Designing a minibinder against a bacterial DUF2087 domain-containing protein

The target is a bacterial DUF2087 domain-containing protein: MPQLNLDDIPVAEQESILRAFFKEGPDGPLQSYPAQDKKKFVVLVQIAKMFELGTTYKALDVNLKIKSRFEDVATLRRDLIEFGLFERTPDGKEYRRLI

The starting minibinder is: NPKVAPKELGDFAERVMEIIPKTKDAMQKVLRKFDNYSEEQKEGLRGMVGVMTLFEDGEADEEFSKMSAEEVKEKMKKFDEGKVVFQKLAKALQ

This is the structural model for those sequences.
């Protein structure tokens, strides 16, 4: 995956994406998951804010917190890794927020 | 490994599948406050949601086949105990 950076996305565009995908506000449910990688990244960064930077979480706790926002937990969990927002242990049991 | 009786597992699966759509909206609200709960409450929610996720993803048959009868019954018990925790937390948010 190419590395994406929020600083490369105009703030107005970031806000537009968040309004479109979090219709009850940025801390509420994700309504649908975007198809475009730029939009995915903005959404995933917003989801990642539920977690403390550099903190390690049990996989089940990551799932529970993501489930509070979106039904397809597996897709978001994989993309959090693929877009570089999280890393996970080789056994898949622990996740750590990087960005 | 000895397995849980097919009828008992089938009855459990029916309970889990019935609850999933009925709890969807309330579960999102309950889980938004996850970090604020006691460890006992968190463990209850883990037990309920862990099982729900296996059924939602279509993985329950495969995952349960890897478990002993005792492990399956423990999962069933943890789901039922977690449902009680969930119901109390959901009621508190009303």
């Amino acid at each position: 995956m190419p590395q994406l950076n929020l600083d490369d996305i105009p703030v107005a565009e970031q806000e537009s994406i968040l309004r479109a995908f979090f219709k009850e506000g940025p801390d509420g449910p994700l309504q649908s998951y975007p198809a475009q990688d730029k939009k995915k990244f903005v959404v995933l960064v917003q989801i990642a804010k539920m977690f403390e930077l550099g903190t390690t979480y049990k996989a089940l706790d990551v799932n529970l917190k993501i489930k509070s926002r979106f039904e397809d937990v597996a897709t978001l969990r994989r993309d959090l890794i693929e877009f570089g927002l999280f890393e996970r242990t080789p056994d898949g049991k622990e996740y750590r927020r990087l960005i | 490994n000895p397995k849980v009786a097919p009828k008992e597992l089938g009855d459990f699966a029916e309970r889990v599948m019935e609850i999933i759509p009925k709890t969807k909206d309330a579960m999102q609200k309950v889980l938004r406050k996850f970090d604020n709960y006691s460890e006992e409450q968190k463990e209850g929610l883990r037990g309920m949601v862990g099982v729900m996720t296996l059924f939602e993803d279509g993985e329950a048959d495969e995952e349960f086949s890897k478990m002993s009868a005792e492990e399956v019954k423990e999962k069933m018990k943890k789901f039922d105990e977690g449902k009680v925790v969930f119901q109390k937390l959901a009621k508190a948010l009303q």

All structures and outcomes here are computed rather than measured, with effects on binding inferred from models of the complex and assessments of their interfaces.

1. What does D57→E, in the binder's second helix, do to the starting design? It is predicted to be beneficial. D57 has no steady contact with the target, whereas E57 lies against target A74 and forms a salt bridge with target R77. The extra methylene probably brings the same negative charge within reach of the arginine. Elsewhere, binder M27 meets target K67, binder F34 leaves target D61, and binder R46 is no longer near the like charge of target K58. This mutant becomes the reference, the best design so far, on which further mutations are made.

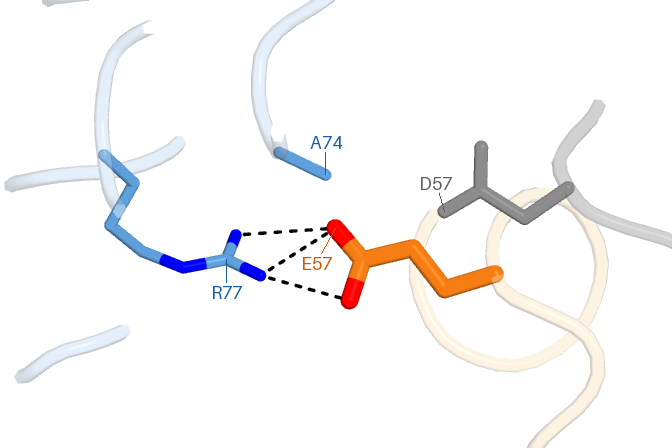
Binder mutation D57→E beside target A74 and R77, with the old side chain in gray, the new one in orange and target residues in blue. Only one of the repeated predictions is pictured each time, with dashes for its possible hydrogen bonds; only those that persist from model to model count as bonds in the text.

2. How does the binder fare with L31→H and R32→K in helix 1, plus M52→E and E56→R in helix 2? It is a far poorer predicted binder, so the reference stays. In the reference, L31 nestles against target L64, K67 and S68, while R32 pairs with target E24 and touches P29 and S68. Binder M52 grazes target K67, and binder E56 forms a salt bridge with it. The mutant cannot be placed reliably on the target. A polar ring at 31 and a reversed charge at 56 are plausible causes, though neither is isolated.

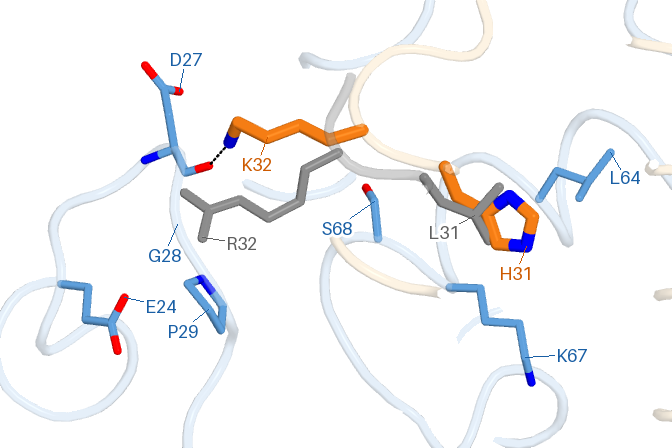
L31→H and R32→K, with target residues including E24, P29, L64, K67 and S68.

3. What follows from combining L31→Y with L45→K? The pair is predicted to be severely damaging and is dropped. Both binder leucines meet target L64, L31 closely from helix 1 and L45 only lightly from helix 2. With no dependable model of the mutant complex, the new contacts are unknown. A bulky ring, or a new positive charge, may suit this leucine and its neighboring target lysines poorly.

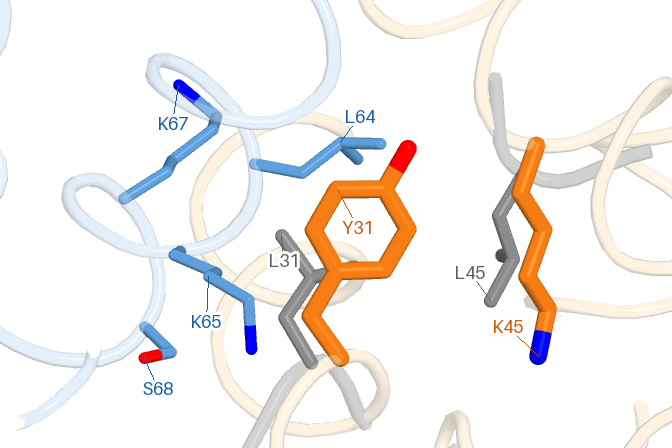
L31→Y and L45→K overlaid on the reference pose, with target L64, K65, K67 and S68.

4. What happens when helix 1 takes two aspartates, K24→D and Q28→D? Predicted binding is far poorer, and the reference is unchanged. Binder K24 rests against target E71 in a salt bridge, and binder Q28 touches target S68. The mutant's position on the target is uncertain, but an acid at 24 would be expected to turn attraction to E71 into repulsion. The shorter side chain at 28 may add to the cost.

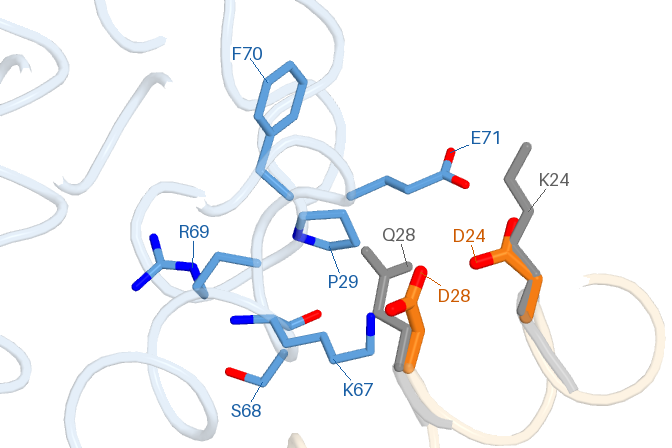
K24→D and Q28→D overlaid on the reference pose, with target residues including P29, S68 and E71.

5. Does M67→Q, in a binder loop, make a difference? It is predicted to be neutral. Neither side chain makes a lasting contact with the target, which probably explains why the added polarity matters little. The mutation is not carried forward.

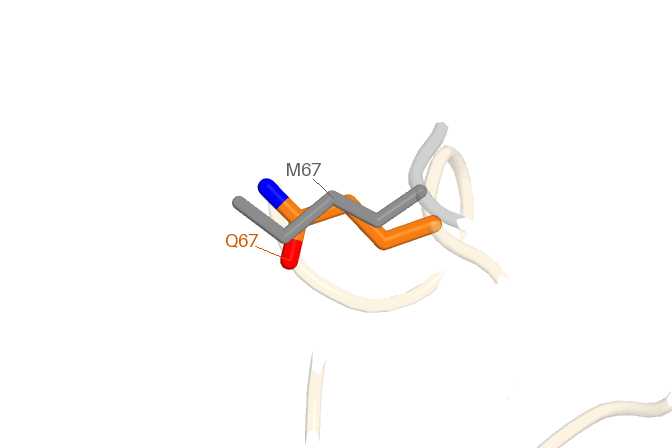
Binder mutation M67→Q, with no target residue close enough to draw.

6. What is the effect of M27→N, L31→M and R32→I in helix 1, together with E57→M in helix 2? The set is predicted to be strongly deleterious and is discarded. N27 only brushes target K67, which M27 lay against, and M31 keeps target L64 and S68 but loses K67. I32 gives up the salt bridge to target E24 and makes only glancing contacts. M57 touches target N63, V73 and A74 but has no charge for target R77, which pairs with binder E59 instead. Binder Q28 also shifts from target S68 to P29. Looser packing and lost charge pairs could both contribute.

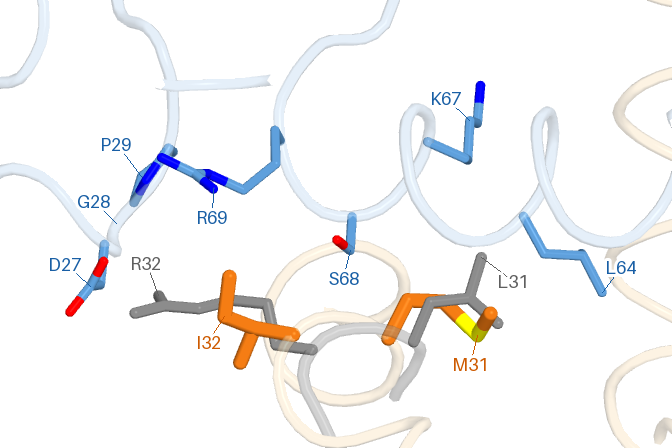
R32→I and L31→M, with target residues including D27, G28, L64, K67 and S68.

7. How does an aromatic ring in helix 1, Q28→Y, compare with the reference? The mutant is a poorer predicted binder and is not kept. Y28 retains the glutamine's contact with target S68 and adds the target loop residues G28 and P29, but binder R32 loses its own contact with S68. The ring may crowd its neighbor, so touching more of the target need not help.

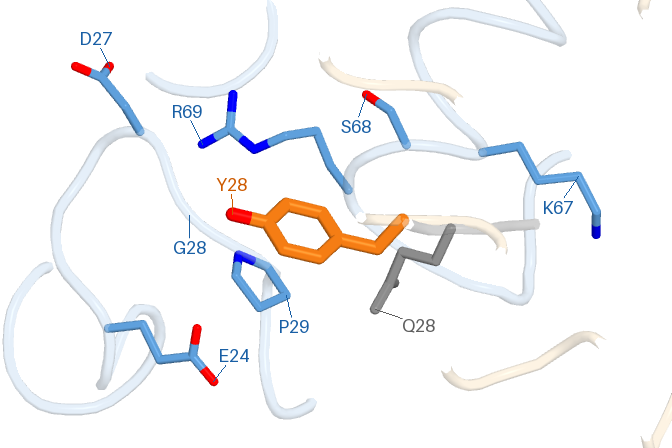
Q28→Y, with target residues including G28, P29 and S68.

8. What do T53→L in helix 2 and K77→R in helix 4 do together? They are predicted to be advantageous, and both enter the reference. T53 hardly reaches target N63, while L53 sits against both N63 and V73, although binder M27 loses its contact with target K67. Binder position 77 has no steady target contact with either side chain. A larger nonpolar group beside the target valine is the likelier explanation, but neither mutation is tested alone.

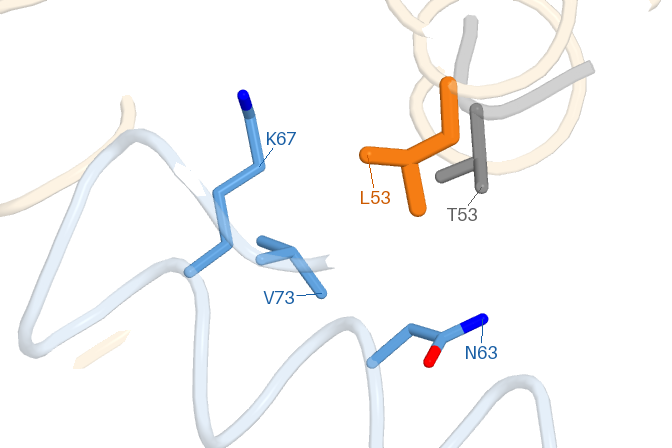
T53→L, with target N63, K67 and V73.

9. What if the adjacent glutamates of helix 2 undergo E56→M and E57→D? The combination is predicted to be damaging, and both glutamates stay. E56 forms a salt bridge with target K67, though it also lies near the like charge of target E71; M56 merely skims both. D57 loses the bridge to target R77 and scarcely meets A74. Losing these charge pairs apparently outweighs any relief from repulsion.

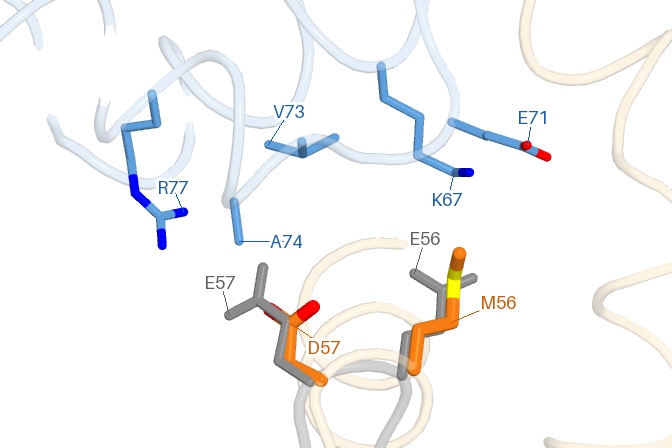
E56→M and E57→D, with target K67, E71, V73, A74 and R77.

10. How does the interface respond to R46→Y in helix 2? The prediction is a deleterious effect, so the arginine remains. R46 lies against target L60 and forms a salt bridge with D61. Y46 covers target L60, D61 and L64 and hydrogen bonds to D61, while binder V49 loses contact with target K67. A neutral hydrogen bond and broader packing seem not to replace a positive charge facing this aspartate.

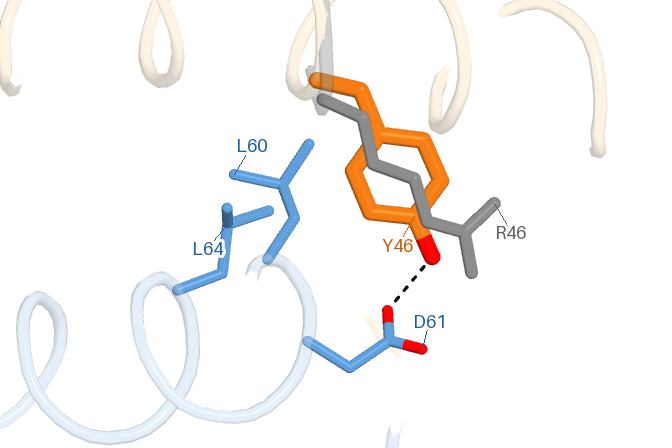
R46→Y, with target L60, D61 and L64.

11. Where do V49→F in helix 2 and Q87→E in helix 4 leave the design? They make it a poorer predicted binder, and neither is retained. V49 touches target L64 and K67, and F49 extends this to L60 and N63. Binder Q28 gains a hydrogen bond to the backbone of target S68, but binder E57 comes away from target A74. The large ring may alter how the helices sit together. Position 87 makes no steady target contact, though an effect of its new charge cannot be excluded.

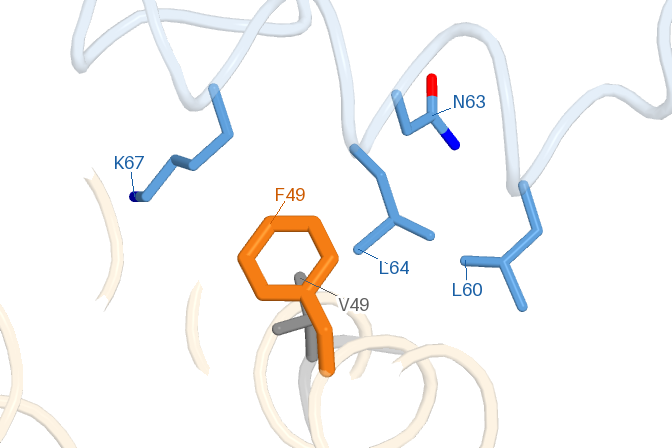
V49→F, with target L60, N63, L64 and K67.

12. What comes of pairing R46→Q with E57→Y in helix 2? This mutant is a much poorer predicted binder, and the reference stands. Q46 touches target L60 and L64 but offers D61 a hydrogen bond in place of a salt bridge. Y57 stays against target A74 and hydrogen bonds to the backbone of V73 and A74, but the bridge to target R77 is gone. Binder V49 and L53 also lose target K67 and V73, respectively. The result fits a preference for complementary charges at both positions.

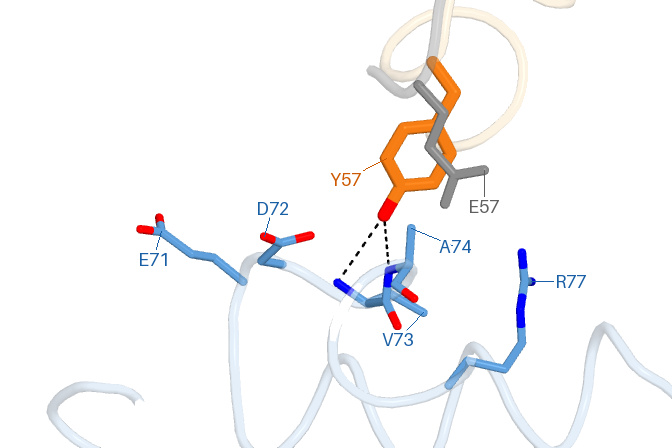
E57→Y, with target residues including V73, A74 and R77.

13. What about D11→A and N36→K in helix 1, E39→P in helix 2 and S65→G in helix 3? Together they are predicted to be beneficial, and all four join the reference. None of these binder positions makes a steady target contact before or after, so the contacts do not explain the gain. An effect on the binder's shape or overall charge is possible, and no single mutation can take the credit.

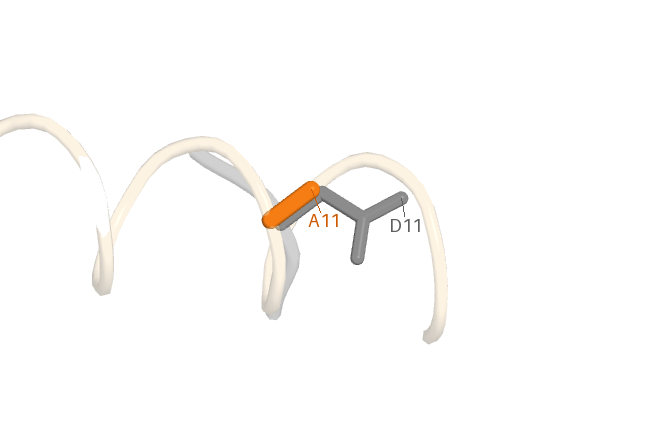
D11→A, with no target residue near enough to show.

14. Does adding a methyl group to helix 2 through G44→A matter? It is predicted to be tolerated, with about the same result as the reference, and is not adopted. Alanine generally favors helices more than glycine does, but neither residue engages the target here.

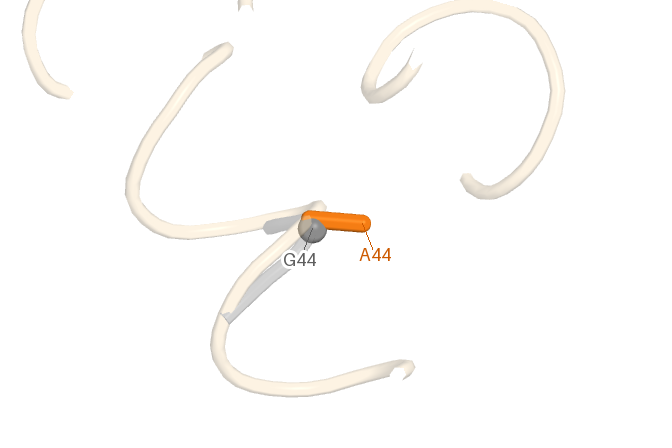
G44→A, with no target residue within drawing range.

15. How does D35→T in helix 1 affect the design? It is predicted to be deleterious, so D35 is kept. The aspartate forms a salt bridge with target K65, whereas the uncharged threonine finds no steady partner. Binder R32 gains a bridge to target E24, which appears insufficient to compensate.

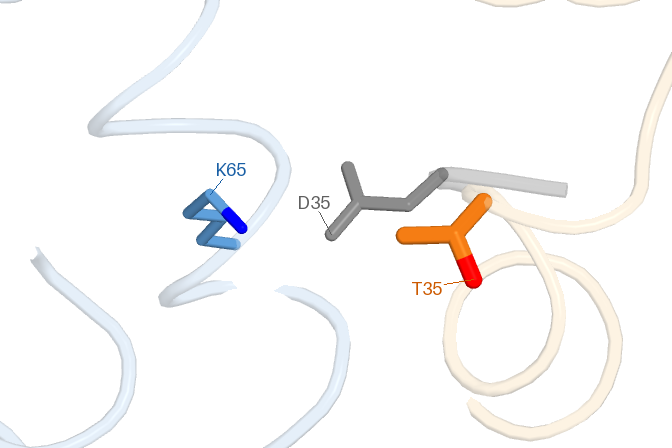
D35→T, with target K65.

16. What does L31→M do on its own? It is predicted to be highly damaging, and the reference keeps its leucine. As in mutant 6, M31 still meets target L64 and S68 but no longer K67. Binder Q28 also loses contact with target P29. Both side chains are hydrophobic and similar in size, so the large effect suggests that this site depends on leucine's branched shape. That would also fit the mutants carrying histidine or tyrosine here.

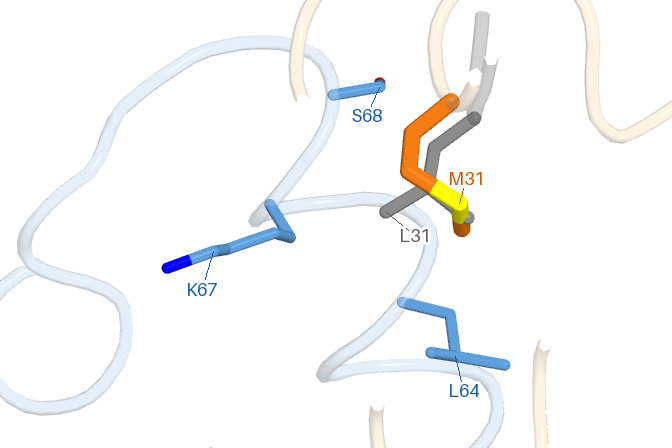
L31→M, with target L64, K67 and S68.

17. How do R32→K in helix 1 and L53→I in helix 2 perform as a pair? The result is a poorer predicted binder, which is set aside. R32 rests on target S68, while K32 instead hydrogen bonds to the backbone of target D27. I53 keeps target N63 but trades V73 for K67. Branching closer to the backbone may leave isoleucine short of the valine, although either mutation could be responsible.

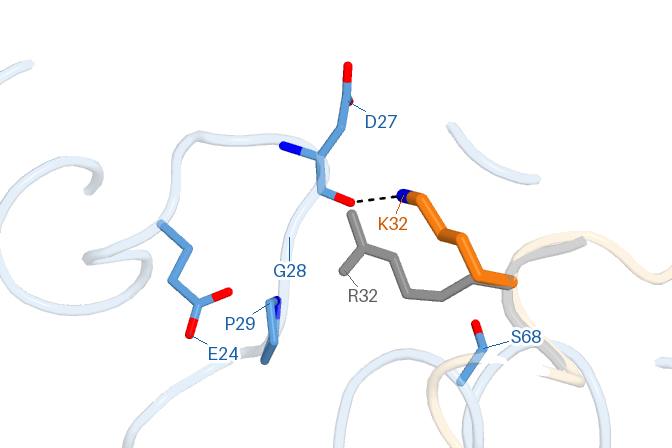
R32→K, with target E24, D27, G28, P29 and S68.

18. What changes with E18→A and D25→P in helix 1? The pair is predicted to be neutral and is not carried forward. Neither position has a steady target contact in either form. Binder Q28 loses its contact with target P29 at no evident cost, suggesting that this contact is a minor one.

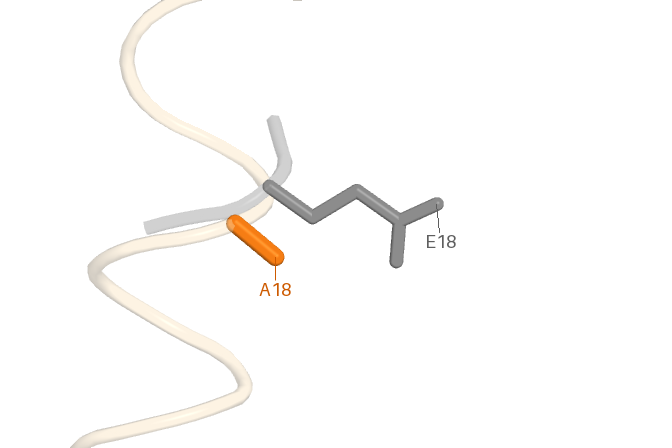
E18→A, with no target residue close enough to appear.

The best design overall is mutant 13, a far better predicted binder than the start, with a confidently modelled interface. It carries D11→A, N36→K, E39→P, T53→L, D57→E, S65→G and K77→R.

Its sequence is: NPKVAPKELGAFAERVMEIIPKTKDAMQKVLRKFDKYSPEQKEGLRGMVGVMLLFEEGEADEEFGKMSAEEVKEKMRKFDEGKVVFQKLAKALQ

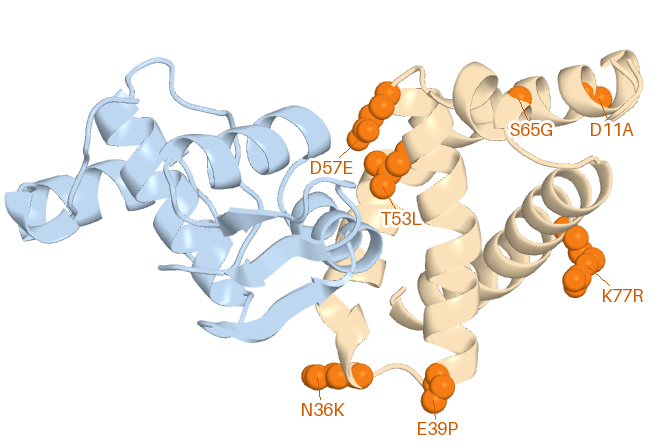
The whole final complex, with the target in pale blue, the binder in pale orange and side chains that differ from the start as orange spheres.

Against this target, the predictions favor a closely fitted nonpolar center on binder helices 1 and 2. Position 31 calls for leucine against target L64, K67 and S68, with binder F34 and a compact V49 also covering L64. Leucine appears to suit position 53, where it reaches target N63 and V73, although the evidence at 49 and 53 comes from paired mutations.

Around that center, the predictions favor complementary charges: binder D35 for target K65, binder R46 for target D61, and binder E57, with its longer reach than aspartate, for target R77. Combined mutations also support, less directly, keeping binder E56 opposite target K67, binder K24 beside target E71, and binder R32 against target S68. The changes to avoid are neutralizing or reversing these charges, replacing L31 even with methionine, and introducing aromatic rings at 28, 46 and probably 49, where extra contact comes with poorer predicted binding.